The target was a DUF2849 domain-containing protein from Gammaproteobacteria, possibly one domain of it: MKKLLVIRNQNNHYLGRHGEWLDGSHVSALFRTEHRDAALNELFETNIRDFDLRGEILECEIDKHGYPVVELINPIAAVPDAMPATERAGGEALADDNTAT

The starting binder was a nanobody (VHH) of 123 residues: QVQLQESGGGLVQAGDSLRLSCAASGRTFSTYWMGWFRQAPGKEREFVAASGLNTLYADSVKGRFTISRNNAKNTVYLQMNSLKPEDTAVYYCVALELQPTPNPRIWRLHFYWGQGTQVTVSS

In silico complex, binder last:
Amino acid sequence: MKKLLVIRNQNNHYLGRHGEWLDGSHVSALFRTEHRDAALNELFETNIRDFDLRGEILECEIDKHGYPVVELINPIAAVPDAMPATERAGGEALADDNTAT
Amino acid sequence: QVQLQESGGGLVQAGDSLRLSCAASGRTFSTYWMGWFRQAPGKEREFVAASGLNTLYADSVKGRFTISRNNAKNTVYLQMNSLKPEDTAVYYCVALELQPTPNPRIWRLHFYWGQGTQVTVSS
Repeated sequence: MKKLLVIRNQNNHYLGRHGEWLDGSHVSALFRTEHRDAALNELFETNIRDFDLRGEILECEIDKHGYPVVELINPIAAVPDAMPATERAGGEALADDNTAT
Repeated sequence: QVQLQESGGGLVQAGDSLRLSCAASGRTFSTYWMGWFRQAPGKEREFVAASGLNTLYADSVKGRFTISRNNAKNTVYLQMNSLKPEDTAVYYCVALELQPTPNPRIWRLHFYWGQGTQVTVSS
């Protein structure tokens, strides 16, 4: 049975394909591999760049499109220069919850 | 449990070479990563070099330091050439393994640390 392996840190963020930490809302951007040795190598290489990392390898189910099934535990707020239209509507700024998925 | 014993540290002059050794005991593993971190006074511990699936070096030591490994002896070596005063630090041997957790879908990286060996490079 094929499973995907992803890397998650102590903040419940997932490692991206380019070394960034992501909340998992865009699963196609995540580093993932079927191979335990590749996941170990990537976790170690990330840990040497970030000594305080408390990382783990998580075995995930695969969705119908071939992407890892992960939980969105700790959403990341969107970049402010993305000025969503809902921010203007209420007079007082609504929290931009769509950017914190 | 893994026990790590470093040797080969000392006081040298800038431009000299030293060779550090680290032997692992307590478990026989030919497959986990071994390597070196260092900590200078008043600074955070930093990565130096590691050997496992491949070989990795910190940018500050590339071309000067060479890591090698004898898996039959569970021993890793750090050949340090062209030493500089800024290489002065306690050098720690590390061994790394991927450990299971009670959740069978989650694995964590575990570090075993040696006691450290002092390297002092005078100008």

The site comprised a helical face of the target (R36 to I48), a loop carrying F51, L53 and R54, and a strand (G55 to E59). The starting nanobody covered the helix with all three CDRs, while CDR3 also paired with the strand and framework residues lay against target I48 and F51. Numbering is sequential along each chain and follows no antibody scheme.

All structures and outcomes here were computed, and none was tested experimentally. Each design was built from the best one so far, called the reference, and compared with it.

## Design 1: N54Y and L96Y

With N54Y in CDR2 and L96Y in CDR3, the design ranked about level with the starting nanobody. Binder N54 had only grazed target N41 and E45, whereas tyrosine packed against both and hydrogen-bonded to E45. Binder Y96 kept the contact with target F44 and reached N47, which binder F111 left. The added contacts brought no net benefit, and neither substitution was kept.

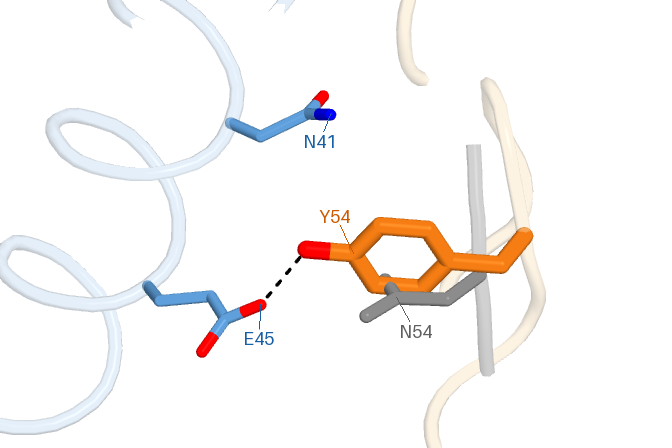
N54Y beside target N41 and E45, with the old side chain in gray, the new one in orange and target residues in blue. These views use one predicted model apiece and draw its polar contacts as dashes; the description keeps to bonds found in a majority of the models.

## Design 2: R105P and L109W

The CDR3 pair R105P and L109W ranked far lower. Binder R105 had made a backbone hydrogen bond with target E59 and a salt bridge with E61, while binder L109 had rested on target L43 and F44. Proline lacks a backbone NH and tryptophan needs much more room, so either could have been disruptive, but the new pose was too uncertain to interpret.

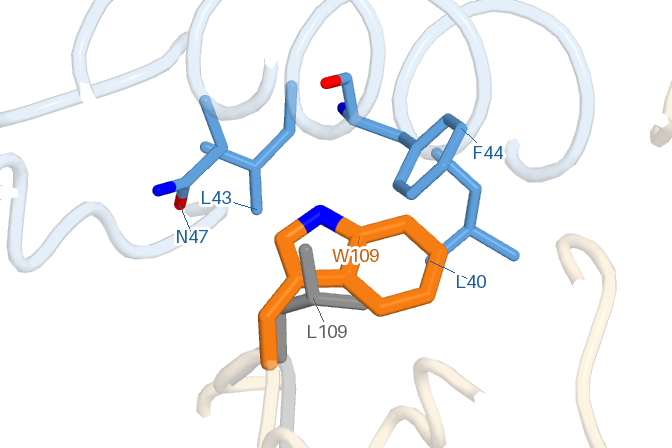
L109W with target L40, L43, F44 and N47.

## Design 3: W33P

W33P, in CDR1, ranked higher and became the reference. Tryptophan had spread across target L40, N41 and F44, while proline touched only L40. Binder L53 gained target A38 and binder L109 gained target L40, although some contacts elsewhere were lost. A compact, rigid residue may have let its neighbors settle better against the helix.

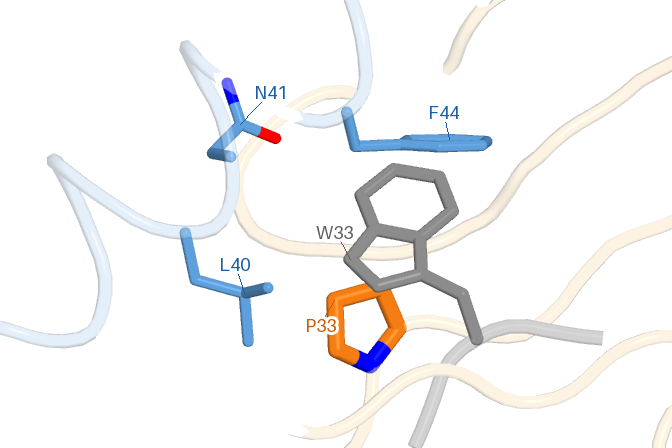
W33P with target L40, N41 and F44.

## Design 4: L98I

Substituting L98I in CDR3 lowered the ranking. Both side chains packed against target R36, L40 and I57, where helix meets strand, so the contacts did not explain the drop. Leucine's particular shape may have fitted this junction better, and it was retained.

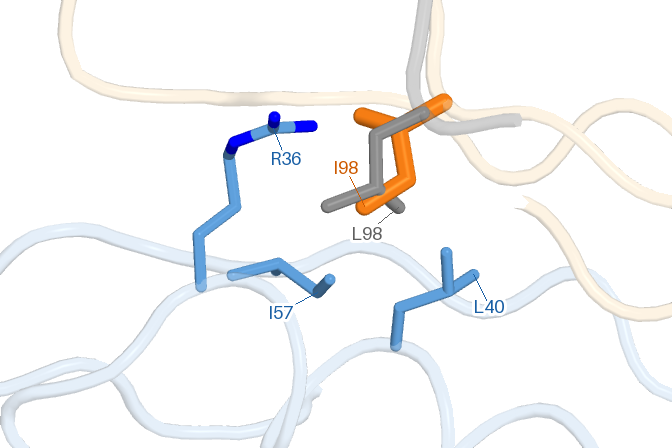
L98I with target R36, L40 and I57.

## Design 5: I106V

I106V, also in CDR3, left the ranking essentially unchanged. The shorter valine stayed on target E56 but no longer reached L58, suggesting that this contact mattered little. The reference kept isoleucine.

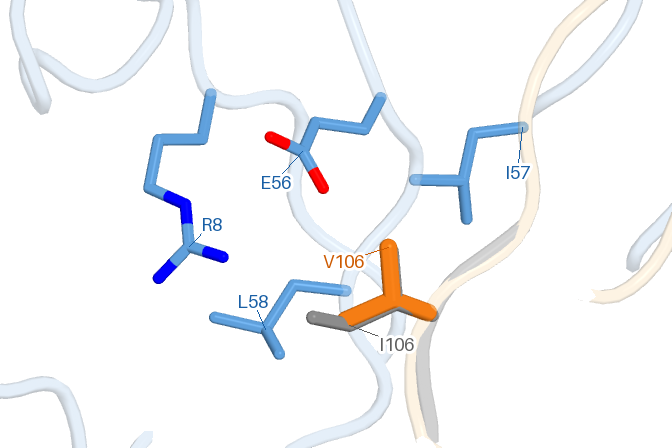
I106V with target R8, E56, I57 and L58.

## Design 6: F111V

The design carrying F111V, late in CDR3, ranked lower. Phenylalanine had packed against target F44, whereas valine only brushed N47, and binder L109 lost target L40. Valine was probably too short to engage the target from here, and gains elsewhere did not compensate.

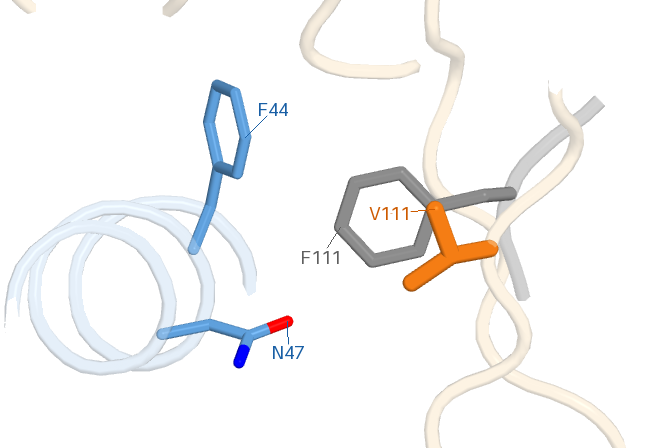
F111V with target F44 and N47.

## Design 7: L56D

L56D, in CDR2, ranked below the reference. Leucine had lain against target E45, while aspartate touched I48 and formed a salt bridge with R49. Placing a carboxylate near the acidic E45 and giving up nonpolar surface may have cost more than the salt bridge returned.

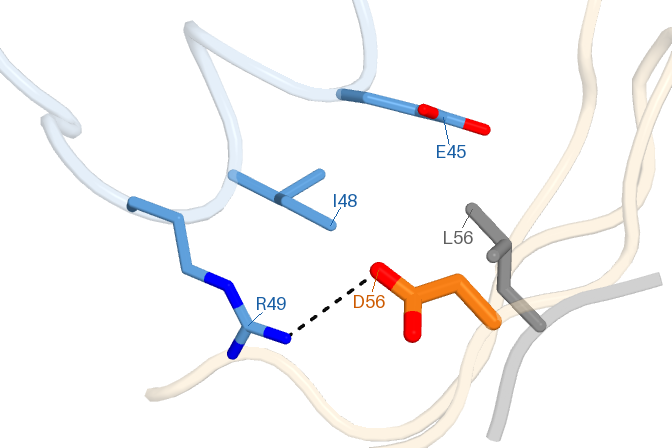
L56D with target E45, I48 and R49.

## Design 8: L53K

With L53K in CDR2, the ranking fell. The binder's leucine had packed against target A38 and N41, but lysine touched only D37. Despite their opposite charges, no salt bridge appeared, so useful packing seemed to have been lost for little return.

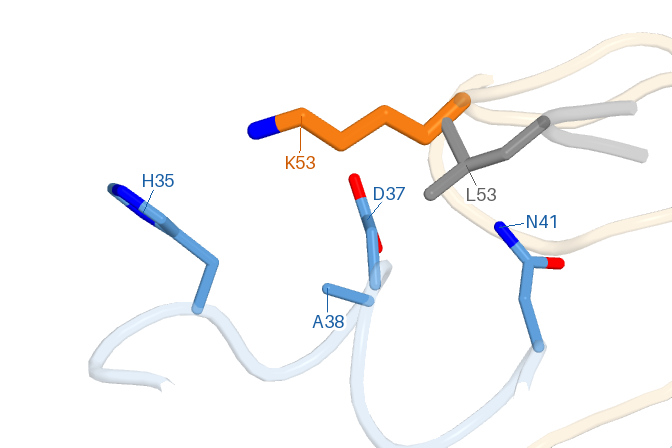
L53K with target H35, D37, A38 and N41.

## Design 9: L53Y and L109Y

Together, L53Y and L109Y ranked far lower. Binder Y53 added target D37 to leucine's contacts and made a backbone hydrogen bond to N41. Binder Y109 left target L40 and F44 for the loop, hydrogen-bonding to N47 and the backbone of target L53 and G55. Meanwhile, binder N54 lost its hydrogen bond to target E45. The many new contacts did not account for the fall, and neither tyrosine could be blamed alone.

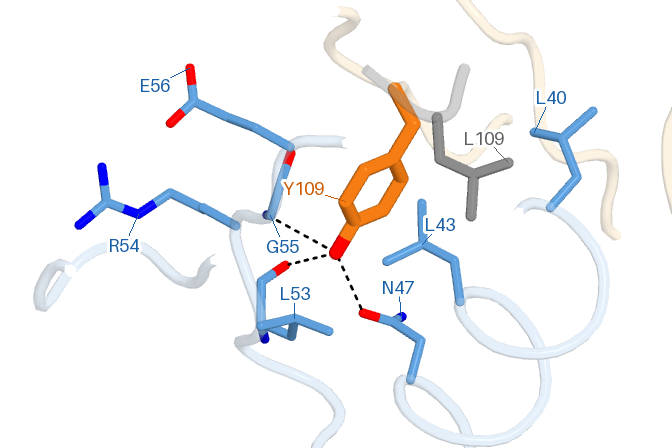
L109Y with target L40, L43, N47 and L53 to E56.

## Design 10: P33E and L53Y

Combining P33E with L53Y put the design far below the reference. Binder E33 still touched target L40, but Y53 exchanged target A38 and N41 for D37. Binder L109 lost target L40 and F44, and N54 lost its bond to target E45. A charge against the nonpolar patch, a bulky ring at position 53, or both may have disturbed the fit.

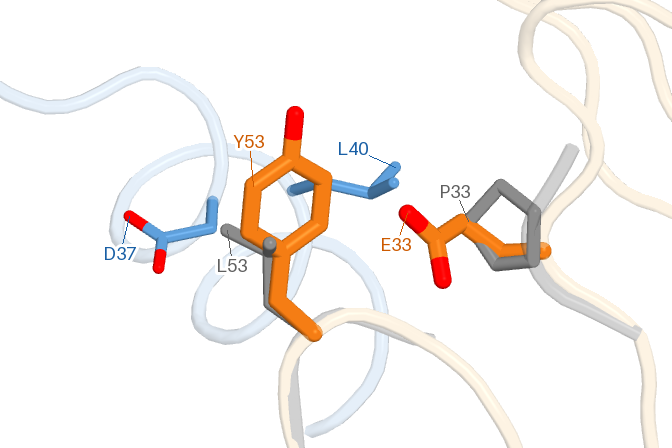
P33E and L53Y with target D37 and L40, the old binder laid onto the new pose.

## Design 11: L96M and L109Q

The CDR3 substitutions L96M and L109Q ranked higher, and both entered the reference. Binder L96 had touched only target F44, whereas flexible methionine covered L40, L43, F44 and N47. Binder Q109 gave up target L40 and F44, kept L43, and turned toward R54 and G55, hydrogen-bonding to the backbone of target L53 and G55.

The pair appeared to divide the work, with methionine covering the nonpolar helix face and glutamine satisfying polar groups beside it. Their separate contributions remained unknown.

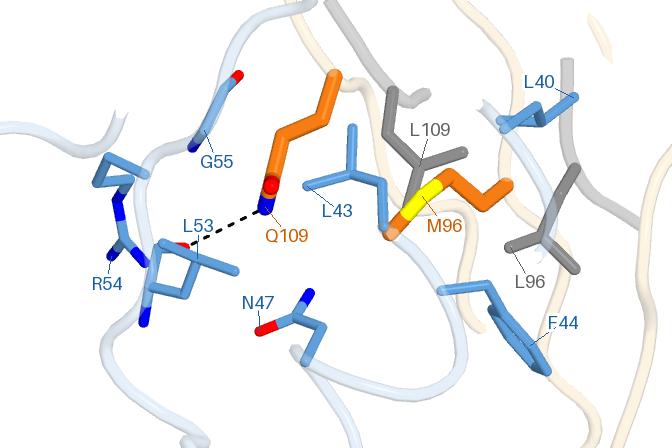
L96M and L109Q with target L40, L43, F44, N47 and L53 to G55.

## Design 12: I106V

On the new reference, I106V ranked about the same. This time isoleucine touched only target E56, while valine also met L58. That contact had now come and gone without consequence, and isoleucine stayed.

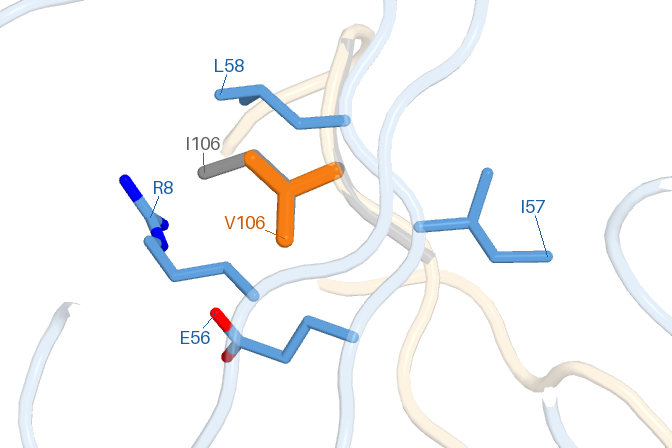
I106V with target R8, E56, I57 and L58.

## Design 13: Q109F and F111P

Q109F with F111P ranked far lower. Binder F109 moved onto the target helix and lost glutamine's side-chain hydrogen bonds, while binder M96 lost target L40 and L43, perhaps through crowding. Binder F111 had packed against target F44 and N47, but proline made no lasting contact. Either substitution could have driven the fall.

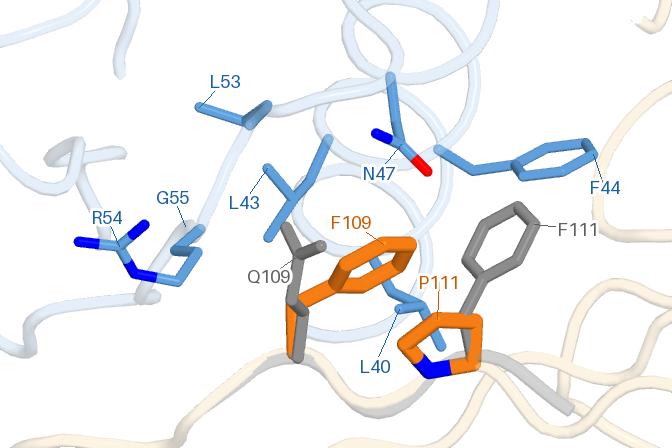
Q109F and F111P with target L40, L43, F44, N47 and L53 to G55.

## Design 14: N54R

N54R made no clear difference to the ranking. The binder's hydrogen bond to target E45 became a salt bridge, which may have offered little extra if exposed to water. Asparagine was retained.

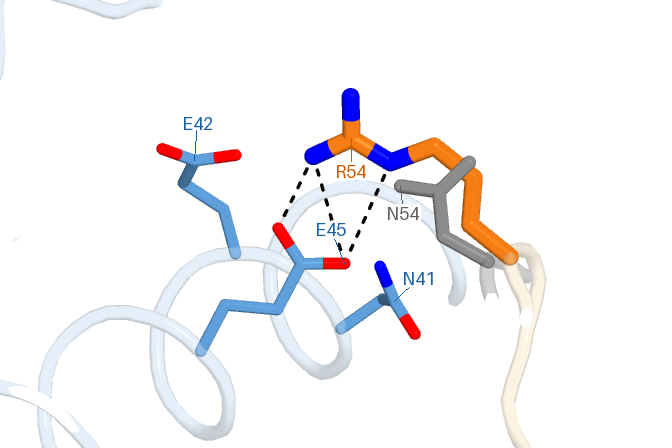
N54R with target N41, E42 and E45.

## Design 15: F111K

F111K raised the ranking and was carried forward. Lysine gave up phenylalanine's packing on target F44 and N47, and instead hydrogen-bonded to N47 and the backbone of F51. Binder Q109 also gained a hydrogen bond to target N47. Unlike valine or proline, lysine had the reach and the donor group to serve this polar end of the helix, which probably explained the gain.

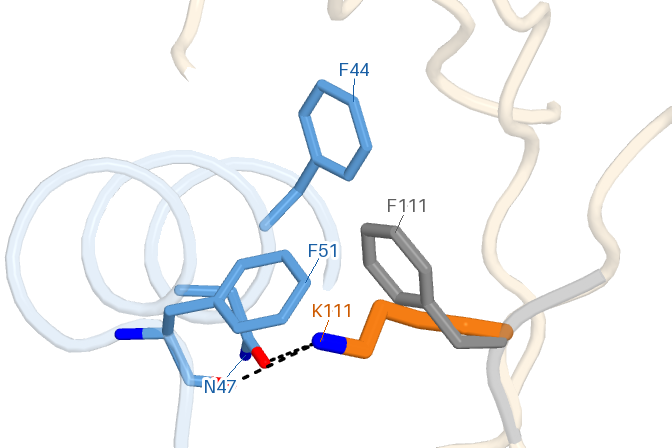
F111K with target F44, N47 and F51.

## Design 16: P33D

A far lower ranking followed P33D. Proline had by now been packing against target L40 and F44, and aspartate kept only F44. Binder L53 and N54 lost their hydrogen bonds to target N41 and E45, and binder M96 lost target L40. A carboxylate probably suited this nonpolar patch poorly, and the disturbance spread to its neighbors.

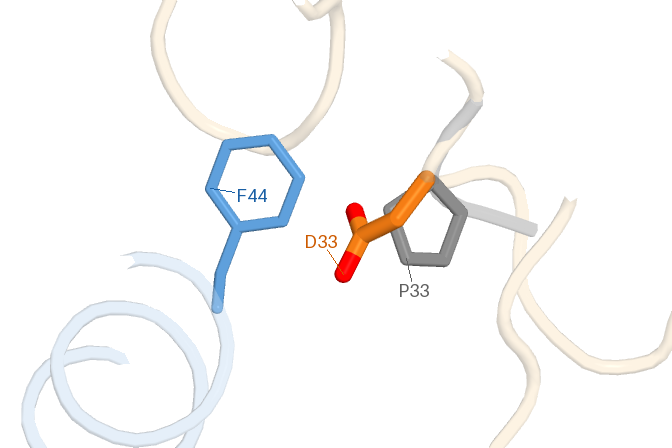
P33D with target F44, the old binder laid onto the new pose.

## Design 17: L98F

L98F ranked lower than the reference. The ring kept target L40 and I57 and reached A39 and L43, but lost R36. Taken with L98I, this suggested that the junction rewarded leucine's shape more than nonpolar bulk.

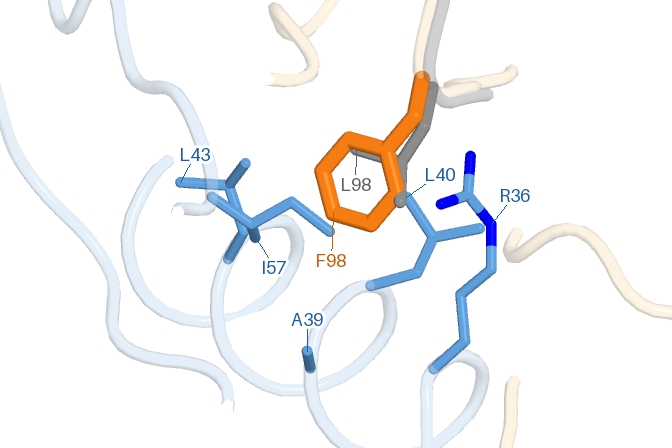
L98F with target R36, A39, L40, L43 and I57.

## Design 18: T31S

The ranking held steady with T31S in CDR1. Threonine had made no lasting contact, and serine only grazed target L40. The position appeared peripheral, and the substitution was not kept.

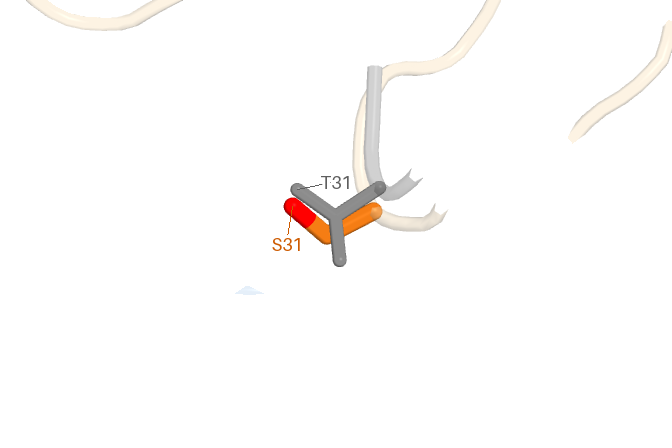
T31S, with no target residue close enough to be drawn.

## Design 19: P33M

With P33M, the design ranked lower. Methionine kept target F44 but lost L40. Binder L53 lost its backbone hydrogen bond to target N41, and binder N54 switched from target E45 to N41. Since both methionine and tryptophan ranked below proline, nonpolar character alone seemed insufficient, and small size or backbone rigidity probably mattered too.

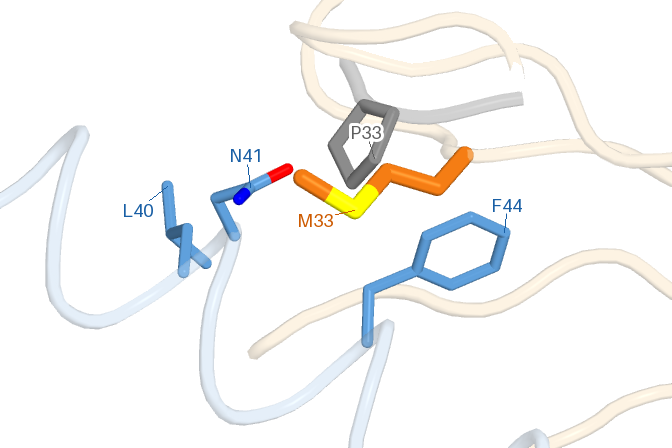
P33M with target L40, N41 and F44.

## The final design

Design 15 was the best overall, carrying W33P, L96M, L109Q and F111K. It ranked far higher than the start, and its interface was predicted with confidence.

Its sequence was: QVQLQESGGGLVQAGDSLRLSCAASGRTFSTYPMGWFRQAPGKEREFVAASGLNTLYADSVKGRFTISRNNAKNTVYLQMNSLKPEDTAVYYCVAMELQPTPNPRIWRQHKYWGQGTQVTVSS

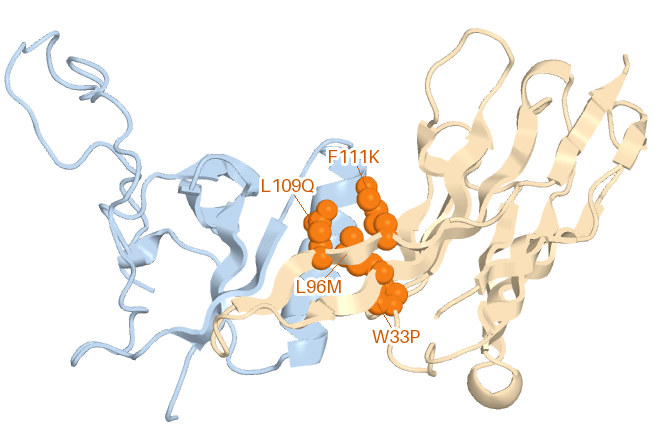
The final complex, with the target in pale blue, the binder in pale orange and side chains that differ from the start as orange spheres.

## What the target wants from a binder

The predictions favored closely fitted nonpolar side chains over the target helix around L40, L43 and F44. These were compact proline at binder position 33, leucine at 53 and 98, and methionine at 96, the last tested only alongside Q109. Toward target N47 and the backbone of F51, L53 and G55, they favored long hydrogen-bond donors, namely binder Q109 and K111.

The modelled interface also rested on binder R105 and W107 pairing with the target strand, R108 forming a salt bridge with target E56, and framework residues covering target I48 and F51, though none was tested alone. Binder positions 31, 54 and 106 tolerated the substitutions tried.

The predictions disfavored acidic or larger residues at binder position 33, isoleucine or phenylalanine at 98, lysine at 53, aspartate at 56 and valine at 111. Aromatic residues at 53 or 109 and proline at 105 or 111 appeared only in pairs of substitutions that ranked far lower, so they warranted caution without being individually at fault for certain. Throughout, extra contacts alone were a poor guide to the predicted ranking.